# Antibody replacements against a bacterial DUF5615 domain-containing protein

Target, a bacterial DUF5615 domain-containing protein: MNANSTFKFIIDVGVGRSVEEWLKSQEFTVVAIGSINPEMKDSDIIQLANMKDAIIITMDKDFGELVFREKNTHKGILLLR

Starting antibody Fv, with heavy (H:) and light (L:) chains each numbered sequentially: VH: QVQLVQSGAEVKKPGSSVKVSCKASGGSSGTYWYSWVRQAPGQGLEWMGWILPPLDFPNYAQKFQGRVIITADESSNTAYMELNSLKSEDTAVYYCAKSQYVYIEEGGRSYWELKNIWGQGTMVTVSS VL: DIVLTQTPLSLPVSLGDQASISCRSSQSLDSRKSRADLHWYLQKPGQSPKLLIYKESIRYSGVPDRFSGSGSGTDFTLKISRVEAEDLGVYFCSQFNFFRPQTFGAGTKLELK

All structures and effects described here came from computation, and none was measured in an experiment.

## 1. L:S34G, L:N97D and L:R100T

Together, L:S34G, L:N97D and L:R100T were predicted to be harmless. Glycine gave up most of the packing of L:Ser34, in CDR-L1, against target Glu39. In CDR-L3, L:Asn97 had only grazed target Asp44, and neither L:Asp97 nor either residue at L:100 made a steady contact. L:Arg32 gained packing on target Lys41, perhaps offsetting small heavy-chain losses. The starting design remained the incumbent.

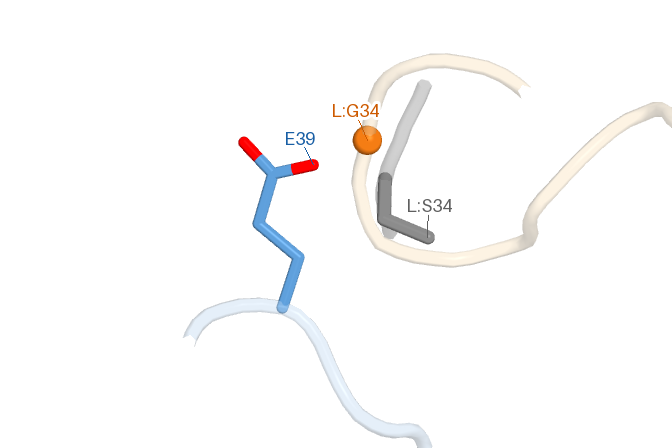
L:S34G beside target Glu39, with the old side chain gray, the new one orange and target residues blue. Each close-up shows one of several predicted models, with close polar atoms joined by dashes; the text follows the consensus of the predictions, so the two can differ.

## 2. H:P54A and L:R35N

Predicted affinity was higher with H:P54A and L:R35N. Alanine, like proline, only brushed the target strand from Thr29 to Val31. L:Asn35 gave up the arginine's salt bridge and backbone hydrogen bond to target Glu39, while L:Ser31 gained a hydrogen bond to that residue. With other contacts also lost, the interface did not readily explain the gain. Both replacements were carried forward.

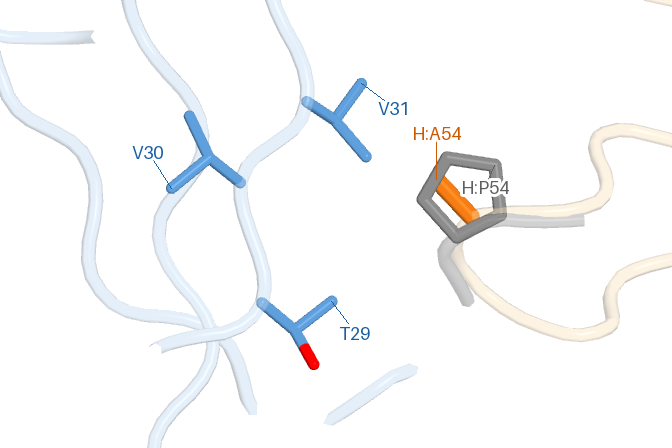
H:P54A beside target Thr29, Val30 and Val31.

## 3. H:W112N and L:F99L

The pair H:W112N and L:F99L was predicted to be harmful. In CDR-H3, tryptophan had covered target Gly34 and Pro38, whereas asparagine reached only Pro38. In CDR-L3, leucine kept the phenylalanine's packing on target Asp44 and Leu48 but traded Met40 for Gln47. Shrinking both aromatic side chains probably buried less surface, although their shares of the loss were unknown. Neither was kept.

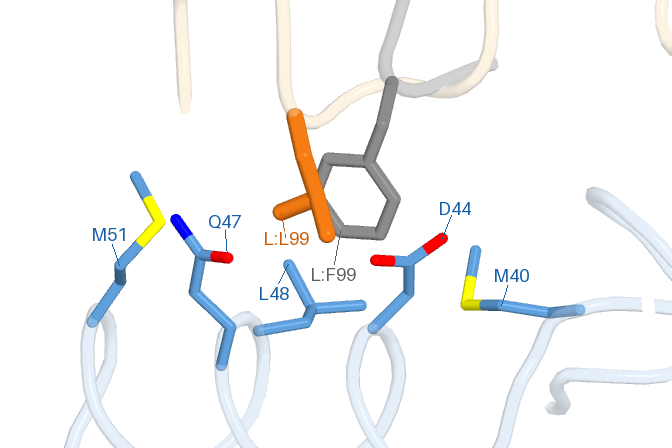
L:F99L with target Met40, Asp44, Gln47, Leu48 and Met51.

## 4. H:G30R, H:Y101L and L:S34N

With H:G30R, H:Y101L and L:S34N, the antibody was expected to be a much weaker binder, and it could not be placed reliably on the target. In the incumbent, H:Tyr101 packed on target Ser35, Ile36 and Pro38 and formed a backbone-to-backbone hydrogen bond with Ser35. L:Ser34 hydrogen-bonded to target Glu39, and H:Gly30 lay near target Glu20 and Lys24. Losing the tyrosine ring was a plausible cause, but it was not tested alone. All three were discarded.

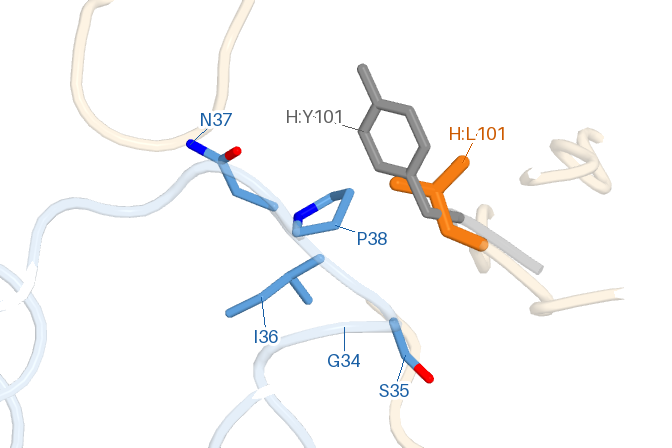
H:Y101L with target Gly34, Ser35, Ile36, Asn37 and Pro38.

## 5. H:F57L

On its own, H:F57L was predicted to be helpful. In CDR-H2, phenylalanine had packed on target Leu48, Met51 and Lys52, along one side of a helix. Leucine kept Met51 and Lys52 and let go of Leu48. Since no contact was added, the smaller hydrophobic side chain may simply have fitted the helix more comfortably. This design became the incumbent.

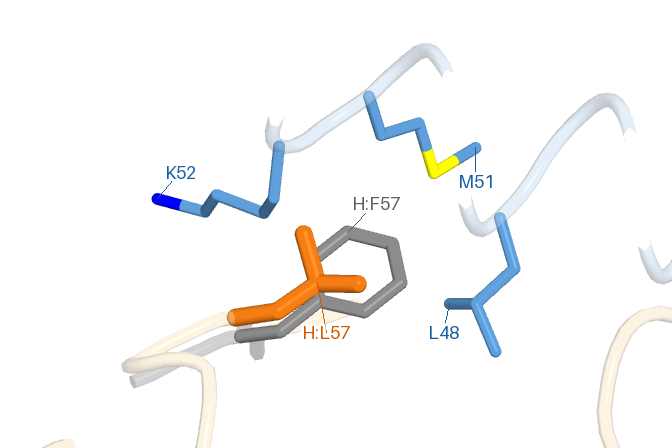
H:F57L against target Leu48, Met51 and Lys52.

## 6. H:T31R, L:S34D and L:N97T

Predicted affinity was far lower after H:T31R, L:S34D and L:N97T, and no dependable binding arrangement emerged. H:Thr31, in CDR-H1, had packed on target Val31 and Ile36 and hydrogen-bonded to the backbone of Ala32. L:Ser34 had bonded to target Glu39, and the backbone of L:Asn97 to target Asn37. Arginine may have crowded the threonine's site, or aspartate may have repelled Glu39. The incumbent stood.

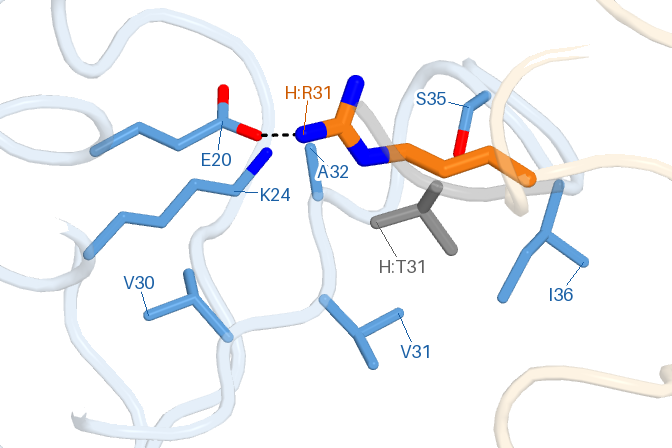
H:T31R with target Glu20, Lys24, Val30, Val31, Ala32, Ser35 and Ile36.

## 7. H:T31M, H:L52F and H:L55F

Combining H:T31M, H:L52F and H:L55F was predicted to be very harmful, leaving the antibody's position uncertain. All three original residues had packed on target Val31. H:Leu52 also met target Ile36, while H:Leu55 reached target Lys8, Leu48 and Lys52. Enlarging them all at once probably overfilled this shared patch, and methionine lacked the threonine's hydrogen-bonding hydroxyl. The set was dropped.

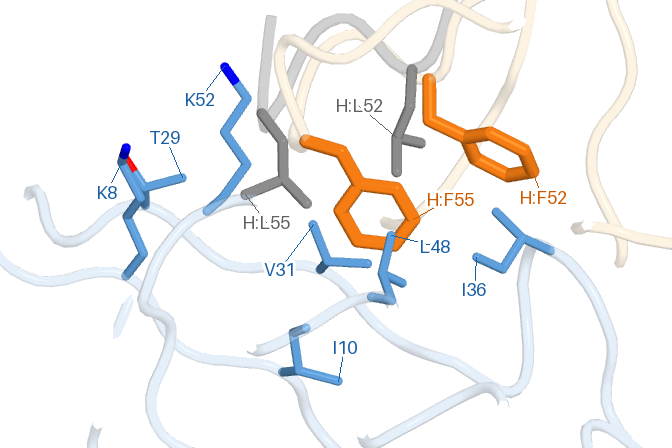
H:L55F and H:L52F laid onto the earlier design's pose, with target Lys8, Ile10, Thr29, Val31, Ile36, Leu48 and Lys52.

## 8. H:W112Y

The single replacement H:W112Y was predicted to be harmless. Tyrosine packed on target Gly34 and Pro38 just as tryptophan had. Glycine and proline both offer surfaces that a flat ring can rest on, and one ring appeared to be enough. With no clear gain, the incumbent kept its tryptophan.

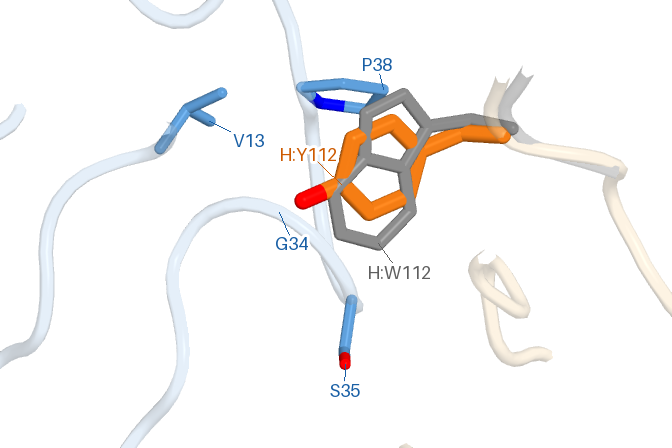
H:W112Y with target Val13, Gly34, Ser35 and Pro38.

## 9. L:R32P

L:R32P left predicted affinity about the same. Neither arginine nor proline held a steady target contact from this CDR-L1 position, and nearby L:Ser34 gained packing on target Glu39. The loop seemed to tolerate both a lost charge and a stiffer backbone here. Proline was not adopted.

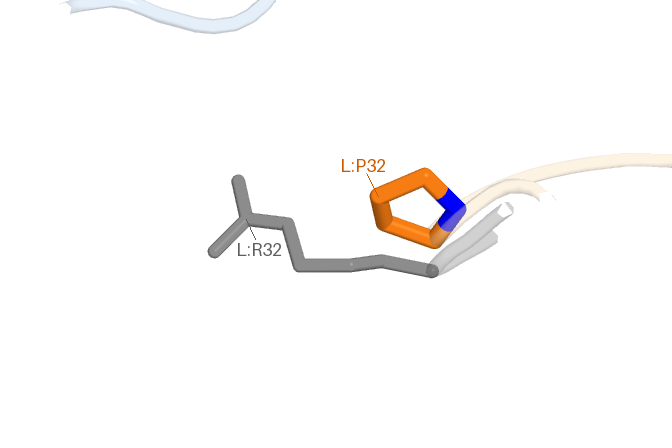
L:R32P, with no target residue close enough to be drawn.

## 10. H:A54P and L:S34R

The design carrying H:A54P and L:S34R was expected to be a weaker binder. The restored proline made the same faint contact with target Thr29 to Val31 as alanine. L:Arg34 lost the serine's hydrogen bond to target Glu39 and scarcely reached it, despite their opposite charges. L:Arg32 gained contacts with target Asp12, Glu39 and Met40, yet these did not rescue the design. The result fitted a preference for alanine at H:54, as design 2 had, but neither isolated it. The incumbent stayed.

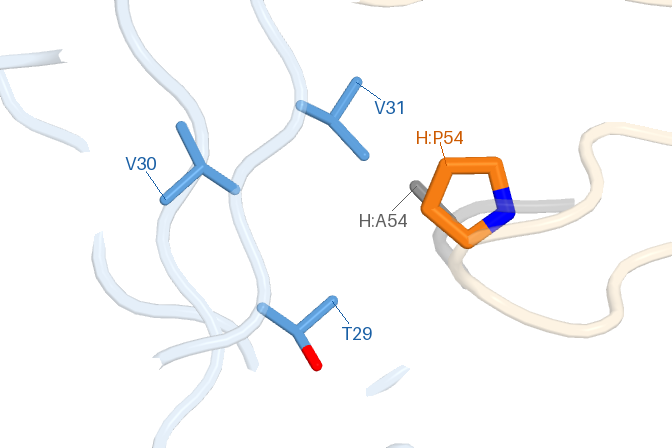
H:A54P beside target Thr29, Val30 and Val31.

## 11. H:D56I, L:S31V and L:F98P

Taken together, H:D56I, L:S31V and L:F98P were predicted to be strongly harmful. The backbone hydrogen bond from H:56 to target Lys52 disappeared, while L:31 stayed marginally in touch with target Glu39. L:Phe98 had packed on target Ile36, but proline met Asn37 and Met40 instead, and neighboring L:Asn97 lost its backbone bond to Asn37. Proline may have reshaped CDR-L3, though the loss in CDR-H2 could also have mattered. None was retained.

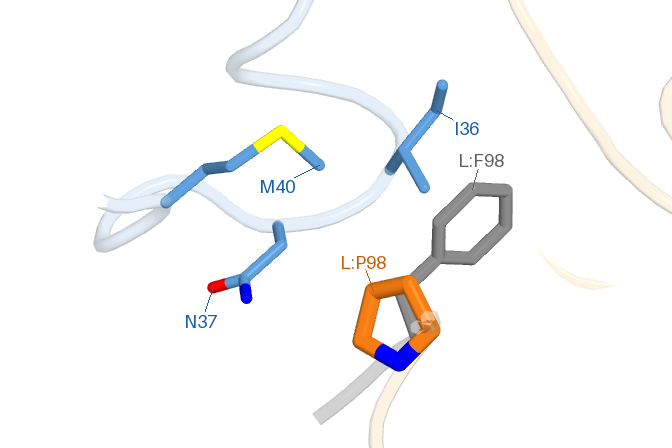
L:F98P with target Ile36, Asn37 and Met40.

## 12. H:S29E

Predicted affinity was essentially unchanged by H:S29E. Serine had made no steady contact, whereas glutamate formed a salt bridge with target Arg17. A charge pair at the edge of an interface often barely repays the cost of shedding water, which may have applied here. Serine stayed in the incumbent.

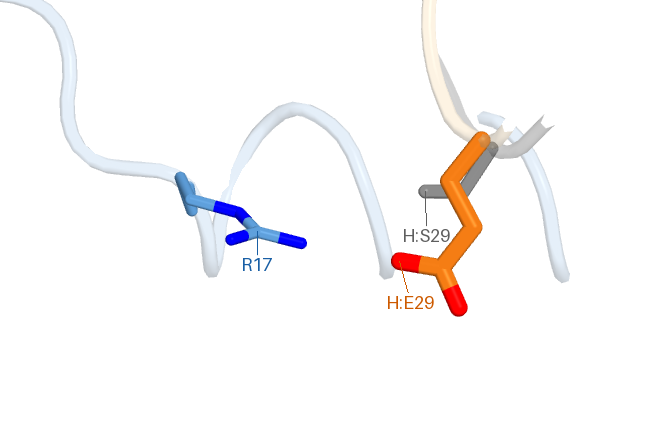
H:S29E with target Arg17.

## 13. H:W33Y, H:S99K and H:W112Y

With H:W33Y, H:S99K and H:W112Y, the antibody was expected to be a stronger binder. The tyrosines preserved the tryptophans' packing, H:Tyr33 on target Ile36 and H:Tyr112 on target Gly34 and Pro38. Neither serine nor lysine at H:99 contacted the target steadily. Because H:W112Y alone had been neutral, the gain probably involved one or both of the other replacements, though the contacts did not reveal how. All three entered the incumbent.

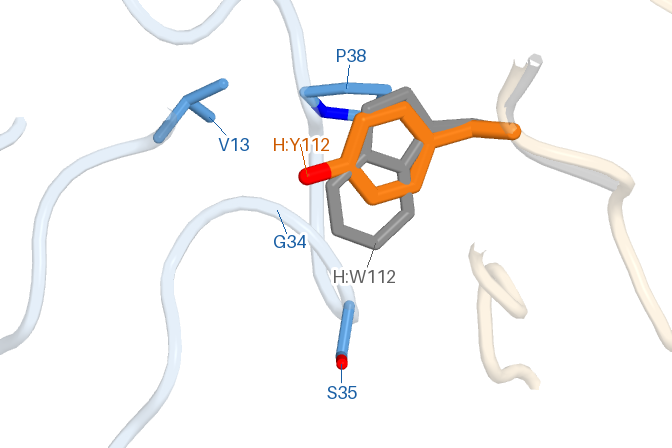
H:W112Y with target Val13, Gly34, Ser35 and Pro38.

## 14. L:K55Q

Predicted affinity was lower with L:K55Q. In the incumbent, this CDR-L2 lysine formed a salt bridge with target Glu39. Glutamine packed on Glu39 and hydrogen-bonded to target Asn37, but offered no charge. H:Asp56 also lost its backbone bond to target Lys52, and new CDR-L1 contacts did not compensate. The positive charge therefore seemed useful, and lysine was retained.

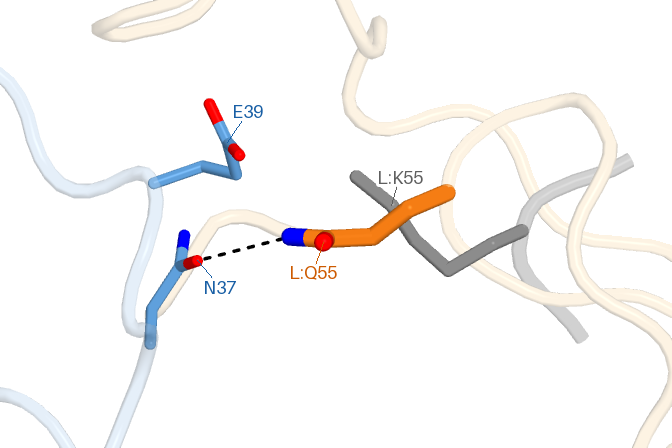
L:K55Q with target Asn37 and Glu39.

## 15. H:T31D

H:T31D was predicted to be harmless. Aspartate kept the packing on target Val31 and the hydrogen bond to the Ala32 backbone, although it lost packing on Ala32 and brought a like charge near target Glu20. Along with designs 6 and 7, this suggested that a short, polar side chain suited the site. The incumbent kept threonine.

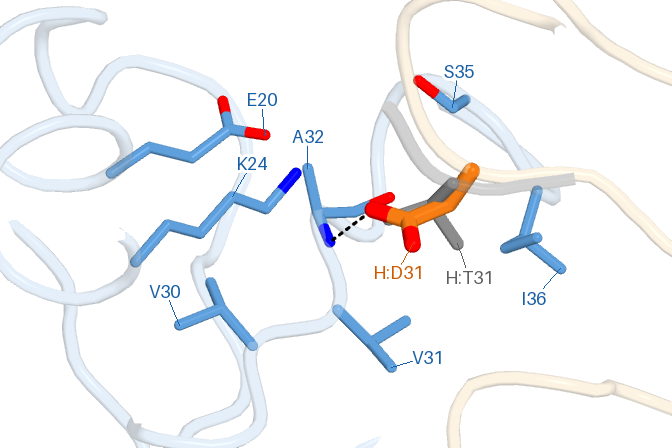
H:T31D with target Glu20, Lys24, Val30, Val31, Ala32, Ser35 and Ile36.

## 16. H:Y112R and L:S31D

Pairing H:Y112R with L:S31D made little difference to predicted affinity. Arginine packed on target Gly34 and Pro38 and added a hydrogen bond to the Gly34 backbone, so an aromatic ring appeared unnecessary. L:Asp31 exchanged the serine's hydrogen bond to target Glu39 for a nearby like charge. A gain and a loss may have cancelled, and neither replacement was kept.

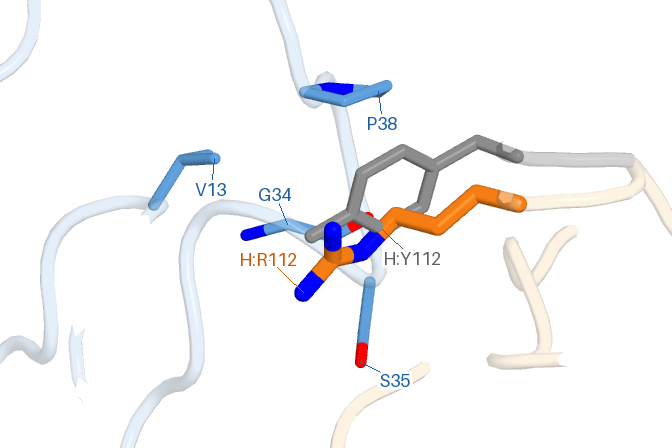
H:Y112R with target Val13, Gly34, Ser35 and Pro38.

## What the predictions favored

Design 13 was the best overall, with a confidently modelled interface and far higher predicted affinity than the start. It carried H:W33Y, H:P54A, H:F57L, H:S99K, H:W112Y and L:R35N.

Final sequence: VH: QVQLVQSGAEVKKPGSSVKVSCKASGGSSGTYYYSWVRQAPGQGLEWMGWILPALDLPNYAQKFQGRVIITADESSNTAYMELNSLKSEDTAVYYCAKKQYVYIEEGGRSYYELKNIWGQGTMVTVSS VL: DIVLTQTPLSLPVSLGDQASISCRSSQSLDSRKSNADLHWYLQKPGQSPKLLIYKESIRYSGVPDRFSGSGSGTDFTLKISRVEAEDLGVYFCSQFNFFRPQTFGAGTKLELK

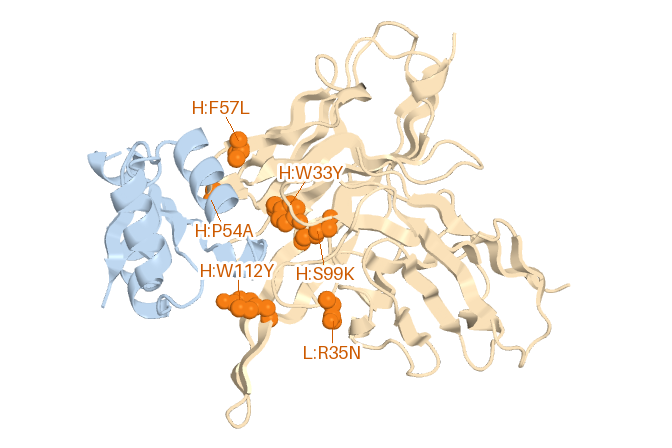
The final complex, with the target pale blue, the binder pale orange and side chains that differ from the start as orange spheres.

The predictions favored compact side chains against the target strand around Val31 and the helix bearing Leu48 to Lys52: threonine or aspartate at H:31 and leucines at H:52, H:55 and H:57. Aromatic residues at H:33, H:101, L:98 and L:99 covered the target from Ser35 to Leu48, although none was replaced alone. H:112 seemed to need enough reach to span target Gly34 and Pro38, which tryptophan, tyrosine and arginine supplied. Target Glu39 was well served by L:Lys55, supported by serines at L:31 and L:34.

The clearest replacement to avoid was neutralizing L:Lys55. Evidence from combined replacements also argued against crowding target Val31, removing the rings at H:101 or L:98, and shrinking H:112 and L:99 together. An added salt bridge at the edge brought no predicted benefit, whereas the designs that improved mostly put smaller side chains where the binder already met the target.